User: What surface of the target does this nanobody cover? The target is a SiaC family regulatory phosphoprotein domain-containing protein from Cytophagales.

Target sequence: MTQSFVSYPGPAYPQVAIDLNASNFTLQGDSFMLLADEFYGQLTQKLRTLLNSPQLKPPLHCHFDLDYYDTKSFKCIYNILSMLQGSGKKIEVHWKIHFQDYASLETAIDLQGDFPGLNFVFD

Starting nanobody: QVQLVESGGGLVQAGGSLRLSCAASGRTFIIEVSGWFRQAPGKERESVAAILVNGGYTHYADSVKGRFTISRDNSKNTVYLQMNSLKPEDTAVYYCAANVVDPYNPWNFEDYWGQGTQVTVSS

Backbone model:
């Protein structure tokens, strides 16, 4: 079954796409919405459902194609990465790097070090 | 501990303009994201605009793009919503909100909301 979930309406929400048949999750755009806990809480539950589907064909490809995000969004994403690692499933994390921004590269390297159970691919 | 106070609402004819202000005060804090929401009678609250304070990146609801501008004055801890070309459908209570980071405990995030200011656009 293939499903694509469009992002929640509102300023500064990223687009969300989940495709079970392709074993793919994408979070794309900017993330500095004020109701970050609500949005990412709902996203976490959708991802738990995906991880528990018998139709899932590992590895699950998780694309974090983010441009601008605030600290609260980053913490929410960090917690999602922790949940993905704790699932025991084969996960491939595609993390967008802004090569002209040393903080962006440093963040990606730090995440890879914090989550050795996830297979990071930097874009 | 942090208080957000809106001002600048009122009654205006269609085609007119208003500028809303949201002043933040309280203990030492860092505002990372500010935004404006509105709620018309019988409708759910909707996000209107958001600003990522670092870098000045902004997003707007489609219904207000090109007419509304969010901005900030960091020296006054104040966020503004300039509303031009107002329409009767812009009539609502406007709320400001902010994500606040405690600089001495950066993993502690708090969301604050103002009490709201009425904007009424007559035809």
């Amino acid at each position: 079954m293939t499903q694509s979930f469009v992002s929640y309406p509102g300023p500064a929400y990223p687009q969300v796409a989940i495709d079970l048949n392709a074993s793919n999750f994408t979070l794309q755009g900017d993330s500095f919405m004020l109701l970050a806990d609500e949005f990412y809480g709902q996203l976490t539950q959708k991802l738990r459902t995906l991880l528990n589907s018998p139709q899932l064909k590992p590895p699950l490809h998780c694309h974090f194609d983010l441009d601008y995000y605030d600290t609260k969004s980053f913490k929410c994403i960090y917690n999602i990465l922790s949940m993905l690692q704790g699932s025991g499933k084969k996960i491939e994390v595609h993390w967008k790097i802004h090569f002209q921004d040393y903080a962006s590269l440093e963040t990606a390297i730090d995440l890879q070090g914090d989550f050795p159970g996830l297979n990071f691919v930097f874009d | 501990q942090v208080q957000l106070v809106e001002s600048g609402g009122g009654l205006v004819q269609a085609g007119g303009s208003l500028r809303l202000s949201c002043a933040a005060s309280g203990r030492t804090f860092i505002i990372e994201v500010s935004g404006w929401f509105r709620q018309a009678p019988g409708k759910e609250r909707e996000s209107v605009a958001a600003i990522l304070v670092n870098g000045g990146y902004t997003h707007y609801a489609d219904s207000v793009k090109g007419r509304f501008t969010i901005s900030r004055d960091n020296s006054k801890n104040t966020v503004y919503l300039q509303m031009n070309s107002l329409k009767p459908e812009d009539t609502a209570v406007y709320y400001c909100a902010a994500n606040v980071v405690d600089p001495y405990n950066p993993w502690n995030f708090e969301d604050y909301w103002g009490q709201g200011t009425q904007v009424t656009v007559s035809s």

Model: It covers target loops carrying Pro11, Ala12, Asp30 to Leu34 and Tyr68 to Asp70, plus a helical stretch with Thr71, Lys72 and Lys75. Numbering runs sequentially along each chain, without an antibody scheme. All structures and binding effects here are computed estimates that only experiments could confirm. Each trial makes swaps in the parent, the best nanobody so far.

User: In CDR3, Phe109 rests against target Thr71, Lys72 and Lys75. Does Phe109Asp make the nanobody a weaker binder?

Model: No, predicted binding is essentially unchanged, and the parent stays. Asp109 forms salt bridges with both lysines, but the Thr71 contact goes, as does binder Asp111's bridge to Lys72. Gains and losses may cancel.

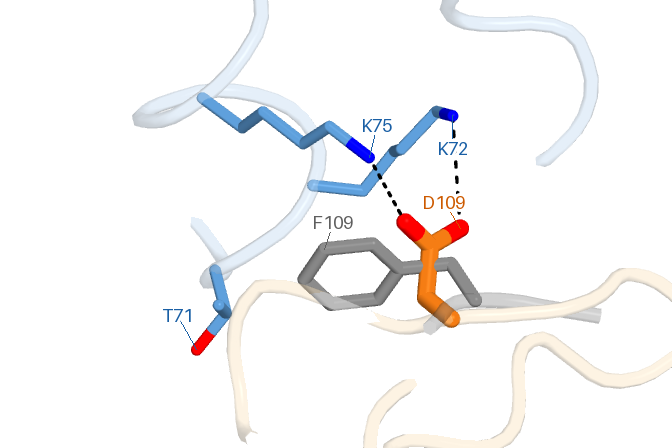
Phe109Asp beside Thr71, Lys72 and Lys75, with the old side chain gray, the new one orange and target residues blue. Dashes in these pictures mark polar contacts in a single prediction; only those that persist from model to model count as bonds in the text.

User: Glu32 in CDR1 lies near target Asp70 and hydrogen-bonds to Thr71, including its backbone. Ala97 in CDR3 touches target Leu34. Will Glu32Ser with Ala97Trp let the binder engage more strongly?

Model: No, far less strongly in the prediction, which finds no reliable binding arrangement. Serine may be too short for those bonds, or tryptophan too bulky; this trial cannot separate them.

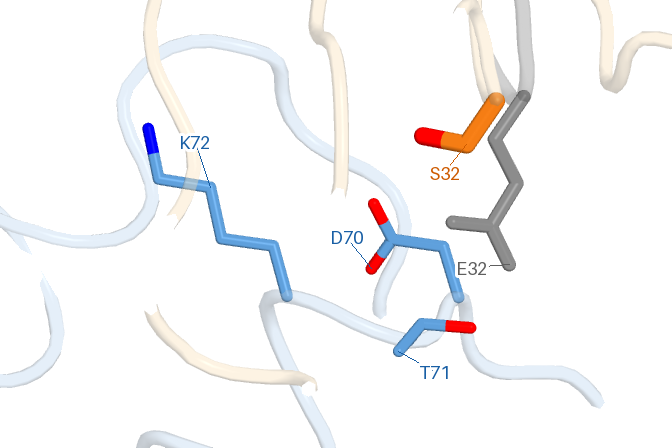
Glu32Ser laid onto the parent's pose, near target Asp70, Thr71 and Lys72.

User: In CDR2, Asn54 has no steady contact, while Tyr57 meets target Phe32 and Tyr68. Is Asn54Arg with Tyr57Val a downgrade?

Model: No, a predicted upgrade, and it becomes the parent. Val57 keeps both aromatic partners, Arg54 grazes target Tyr69, and binder Leu52 now reaches Tyr68. A smaller residue at 57 may let the loop settle closer, though neither swap can be credited alone.

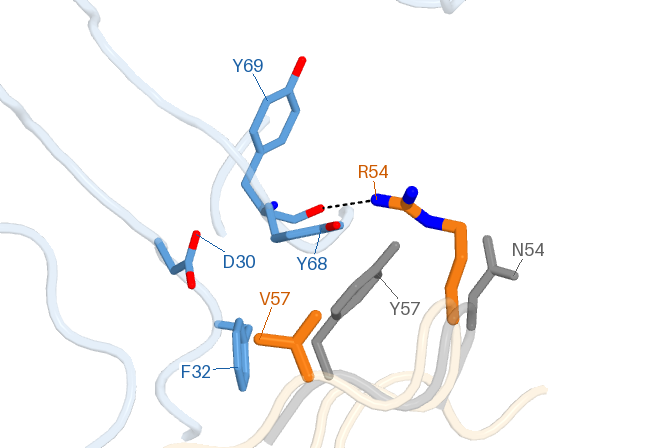
Tyr57Val and Asn54Arg with target Asp30, Phe32, Tyr68 and Tyr69.

User: In this parent, Phe109 touches target Lys72 and Lys75. Is binding worse or better with Phe109Leu?

Model: Neither, by the predictions, so the parent stands. Leu109 lies against both lysines and target Thr71, suggesting that their nonpolar portions need no aromatic partner.

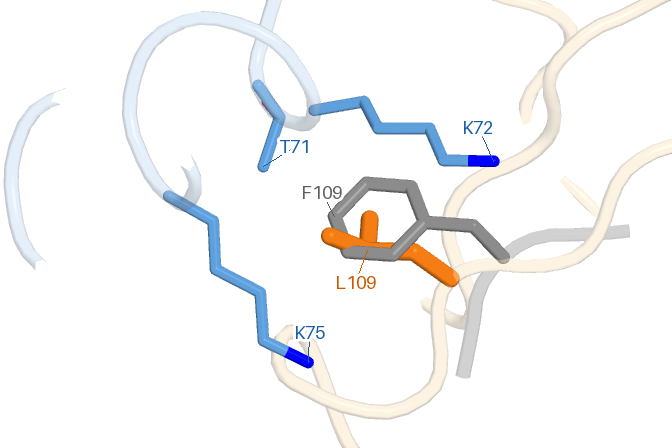
Phe109Leu with target Thr71, Lys72 and Lys75.

User: Glu32 still hydrogen-bonds to target Thr71, close to the like charge of Asp70. How does Glu32Tyr change binding?

Model: It sharply erodes predicted binding, leaving no dependable pose. Tyrosine removes the charge repulsion, but probably cannot reproduce the carboxylate's hydrogen bonds or fit the same space.

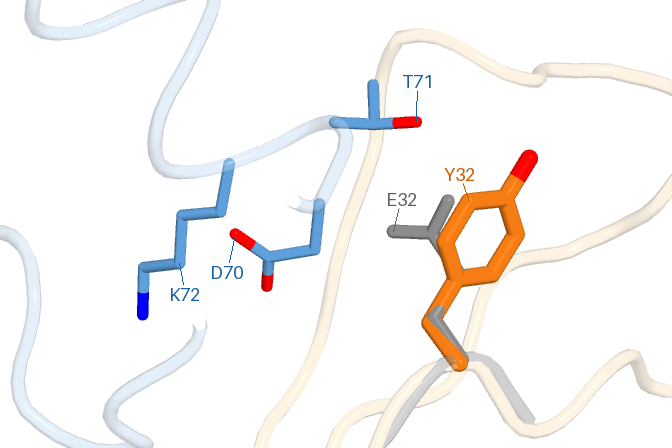
Glu32Tyr laid onto the parent's pose, near target Asp70, Thr71 and Lys72.

User: Arg54 skims target Tyr69. His59, also in CDR2, touches target Pro11, Ala12 and Phe32 and hydrogen-bonds to Asp30. Do Arg54Lys and His59Tyr together make a weaker binder?

Model: Yes, weaker as modelled. Lys54 has no steady partner, and Tyr59 meets only target Gly10 and Pro11. Binder Ser47, Ala50 and Val57 lose contacts, while Asn99 and Trp113 gain some. Losing histidine's fit and its Asp30 bond is a plausible cause, but the swaps are not tested separately.

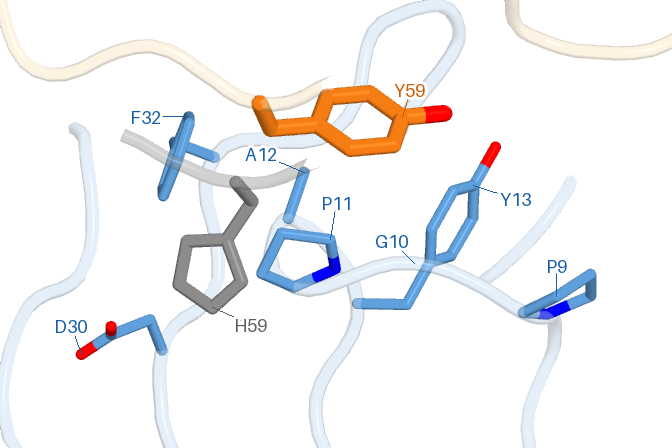
His59Tyr with target Gly10, Pro11, Ala12, Asp30 and Phe32.

User: Val57 sits against target Phe32 and Tyr68. Will Val57Arg let the binder engage more strongly?

Model: No, it is predicted to engage less strongly. Arg57 keeps Phe32 and forms a salt bridge with target Asp30, but leaves Tyr68. An exposed charge pair apparently does not repay the lost nonpolar contact.

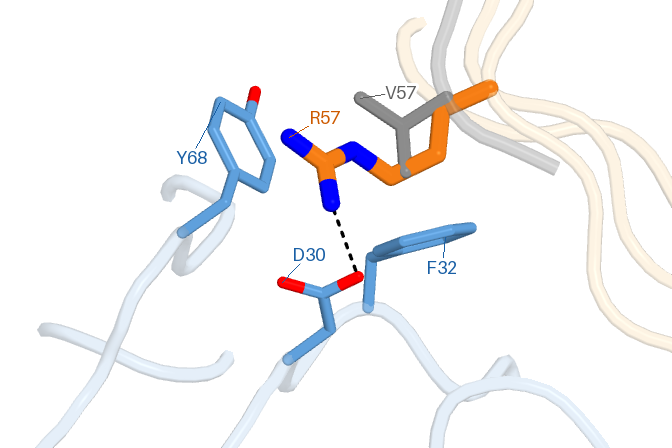
Val57Arg with target Asp30, Phe32 and Tyr68.

User: Asn99 in CDR3 touches target Leu34 and hydrogen-bonds to Asp70. Should Asn99Arg be considered a downgrade?

Model: No, it is a computed upgrade and the new parent. Arg99 forms a salt bridge with target Asp70, hydrogen-bonds to the backbone of Met33 and Leu34, and lies against Leu34 and Lys72. Its reach ties these target segments together, which seems to outweigh losing binder Trp107's backbone bond to Lys75 and Asp111's bridge to Lys72.

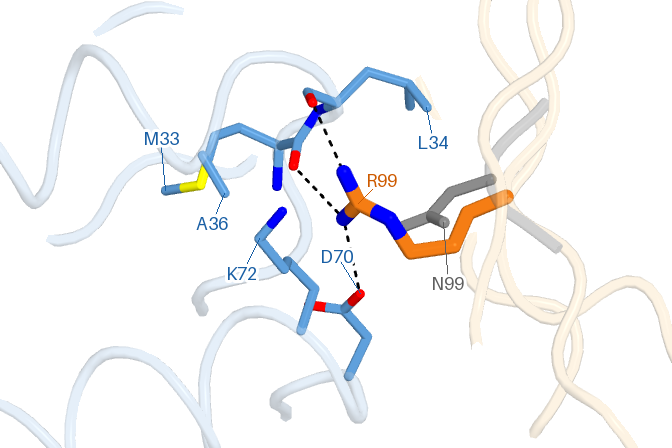
Asn99Arg with target Met33, Leu34, Asp70 and Lys72.

User: Val33 in CDR1 nestles among target Phe32, Leu34 and Asp70. Is binding worse or better with Val33Lys?

Model: Much worse in the prediction, with no trustworthy placement on the target. Despite the nearby aspartate, a long, charged side chain probably fits badly in this largely nonpolar space.

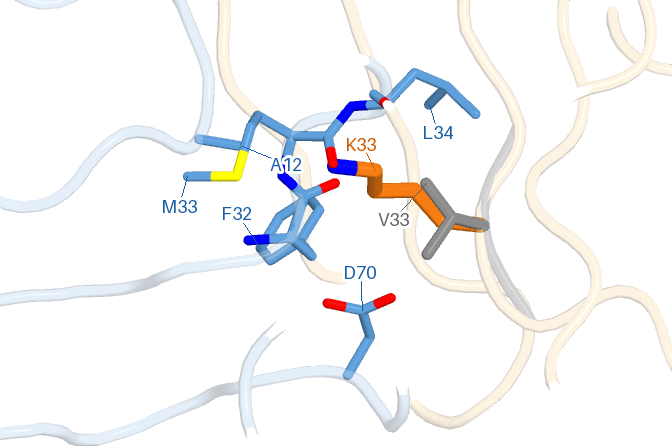
Val33Lys laid onto the parent's pose, near target Phe32, Leu34 and Asp70.

User: Gly55 in CDR2 has no steady target contact. Explain briefly how Gly55Ala changes binding.

Model: It boosts predicted binding and is carried forward. The added methyl group meets target Tyr68, although binder Arg54 loses a hydrogen bond to the backbone of target Tyr69. The nonpolar contact likely helps, and alanine may also steady the loop.

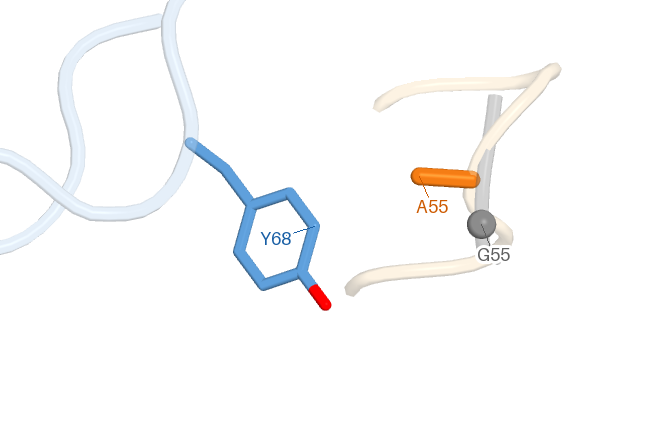
Gly55Ala beside target Tyr68.

User: Glu32 bonds to target Thr71, and Val57 touches target Phe32 and Tyr68. Does Glu32Tyr with Val57Phe weaken the binder?

Model: Yes, it is predicted to be far weaker, without a convincing pose. Glu32Tyr did that by itself in an earlier parent, so this says little about Phe57.

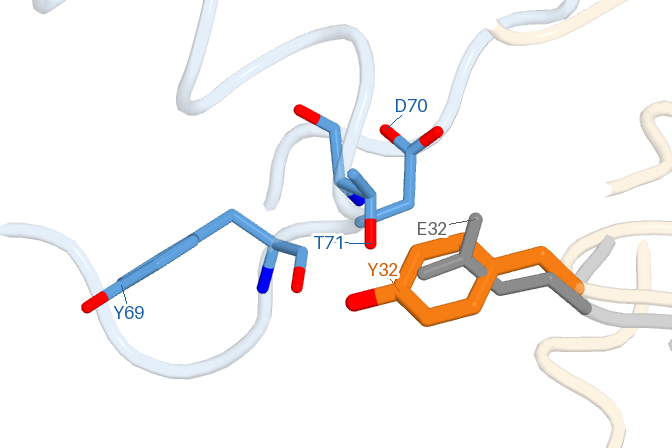
Glu32Tyr laid onto the parent's pose, near target Tyr69, Asp70 and Thr71.

User: Gly35 in CDR1 and Asp111 in CDR3 each brush target Leu34. Will Gly35Tyr with Asp111Ala strengthen engagement?

Model: No, modelled binding falls steeply and no reliable pose emerges. A ring replacing glycine could crowd Leu34, though the loss of Asp111 may contribute too.

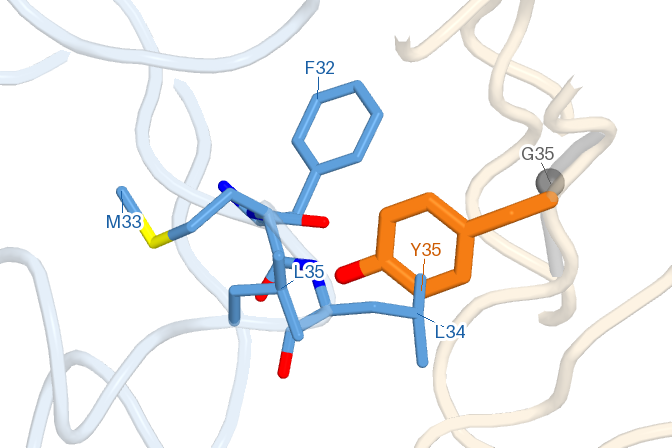
Gly35Tyr laid onto the parent's pose, near target Phe32, Met33, Leu34 and Leu35.

User: Val33 now contacts target Phe32 and Asp70. Would Val33Ile count as a downgrade?

Model: Yes, a predicted downgrade. Ile33 has the same partners, so the contacts do not explain it. Together with the lysine result, it suggests little room beyond valine.

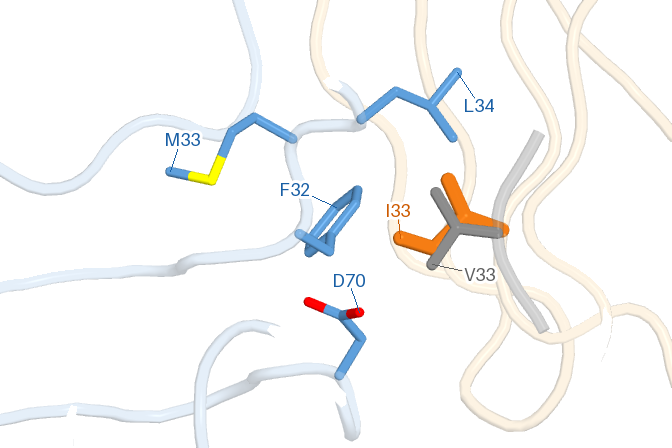
Val33Ile with target Phe32, Leu34 and Asp70.

User: Pro106 in CDR3 only grazes target Thr71. Is binding worse or better with Pro106Asp?

Model: Neither; computed binding is about the same, and the parent stays. Asp106 finds no steady partner, while binder Trp113 picks up target Leu35. Position 106 seems too peripheral to matter much.

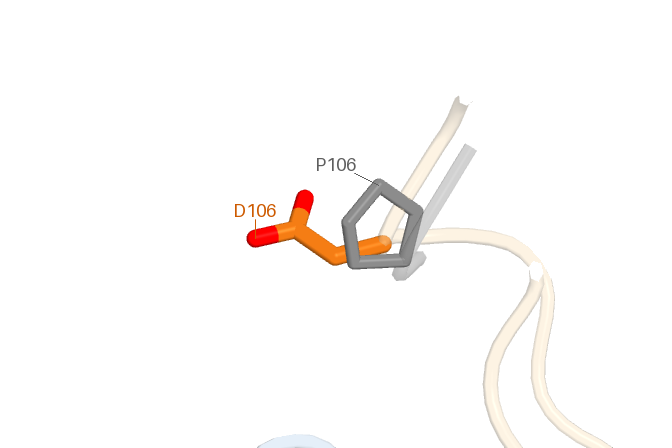
Close-up of Pro106Asp, with no target residue near enough to be drawn.

User: Arg99 links target Asp70 to the backbone of Met33 and Leu34. How does Arg99Phe change binding?

Model: It erodes predicted binding. Phe99 leans on target Thr71 and Lys72, and binder Asp111 regains its Lys72 bridge, but Phe109 loses Thr71. The ring supplies neither charge nor hydrogen bonds, which probably explains the drop.

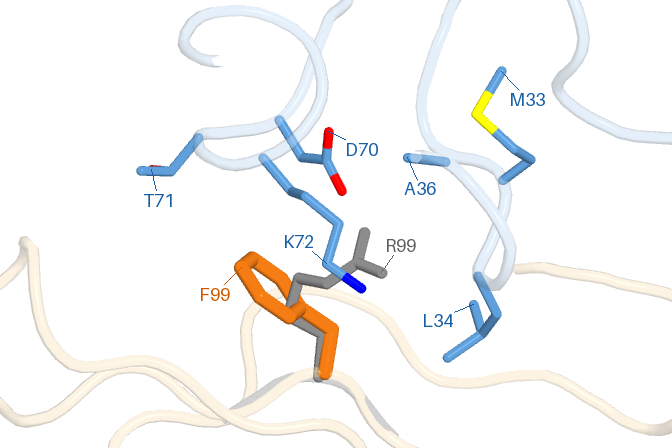
Arg99Phe with target Met33, Leu34, Asp70, Thr71 and Lys72.

User: Ala50 in CDR2 touches target Phe32, and Arg99 holds those same polar links. Does Ala50Thr with Arg99Gly make a weaker binder?

Model: Yes, the prediction is weaker. Thr50 adds target Ala12 and binder Asp111 again bridges to Lys72, but Gly99 hardly reaches Leu34. Losing arginine is the likely cause, as with phenylalanine, though threonine's own effect is unknown.

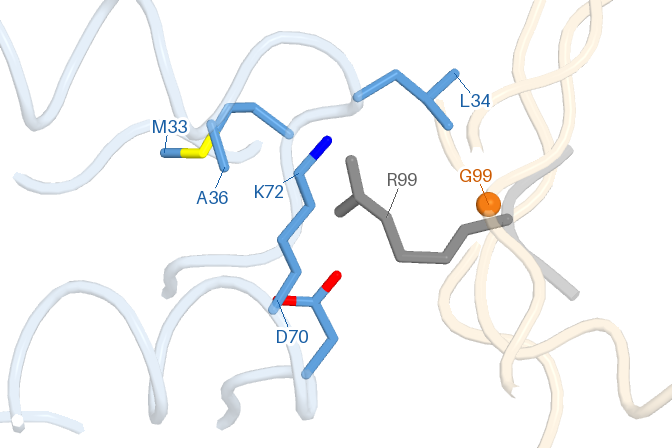
Arg99Gly with target Met33, Leu34, Asp70 and Lys72.

User: Phe109 now lies along target Thr71, Lys72 and Lys75. Will Phe109Leu let this parent engage more strongly?

Model: No, about as strongly in the prediction, so it is not kept. Leu109 retains those partners, and binder Trp107 recovers its backbone bond to Lys75. The position again looks tolerant.

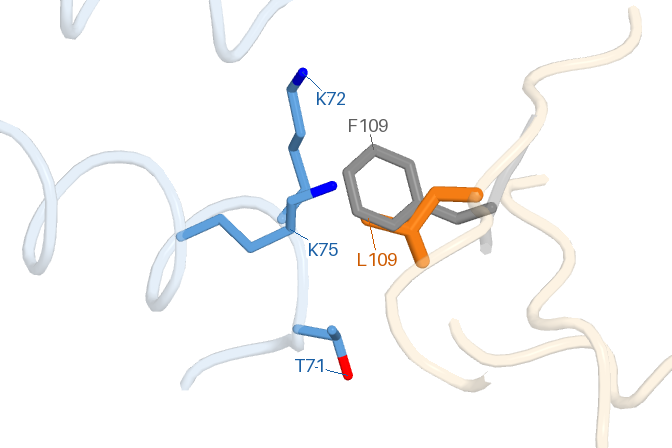
Phe109Leu against target Thr71, Lys72 and Lys75.

User: Which design is best overall?

Model: The one carrying Asn54Arg, Gly55Ala, Tyr57Val and Asn99Arg. It is predicted to bind far better than the start, with a confidently modelled interface.

Final nanobody: QVQLVESGGGLVQAGGSLRLSCAASGRTFIIEVSGWFRQAPGKERESVAAILVRAGVTHYADSVKGRFTISRDNSKNTVYLQMNSLKPEDTAVYYCAARVVDPYNPWNFEDYWGQGTQVTVSS

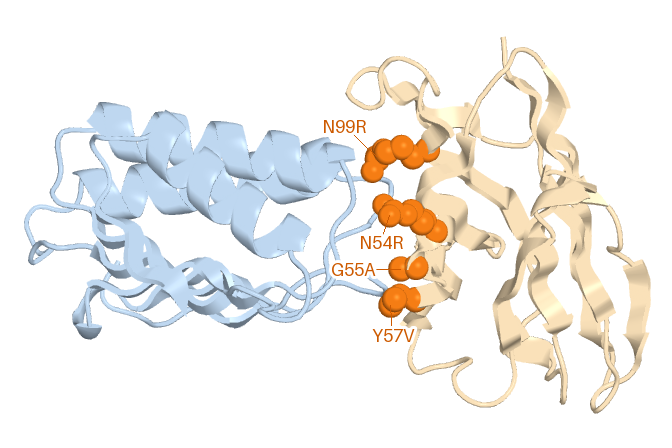
The final complex, with the target pale blue, the binder pale orange and side chains that differ from the start as orange spheres.

User: What does this target want from a binder?

Model: The predictions favor compact nonpolar side chains against target Phe32 and Tyr68: binder Val33, Ala55 and Val57, alongside Ala50 and Leu52. They also favor well-placed polar groups: Arg99 joining target Asp70 to the Met33 and Leu34 backbone, and Glu32 bonding to Thr71 despite the neighbouring negative charge. His59 beside target Asp30 looks worth keeping, though it is only replaced in a paired swap. Binder positions 106 and 109 allow some freedom.

The predictions argue against enlarging Val33, replacing Glu32 or Arg99, and trading Val57's contact with target Tyr68 for a salt bridge. Paired swaps also suggest caution with bulky rings at binder positions 35 and 97, next to target Leu34.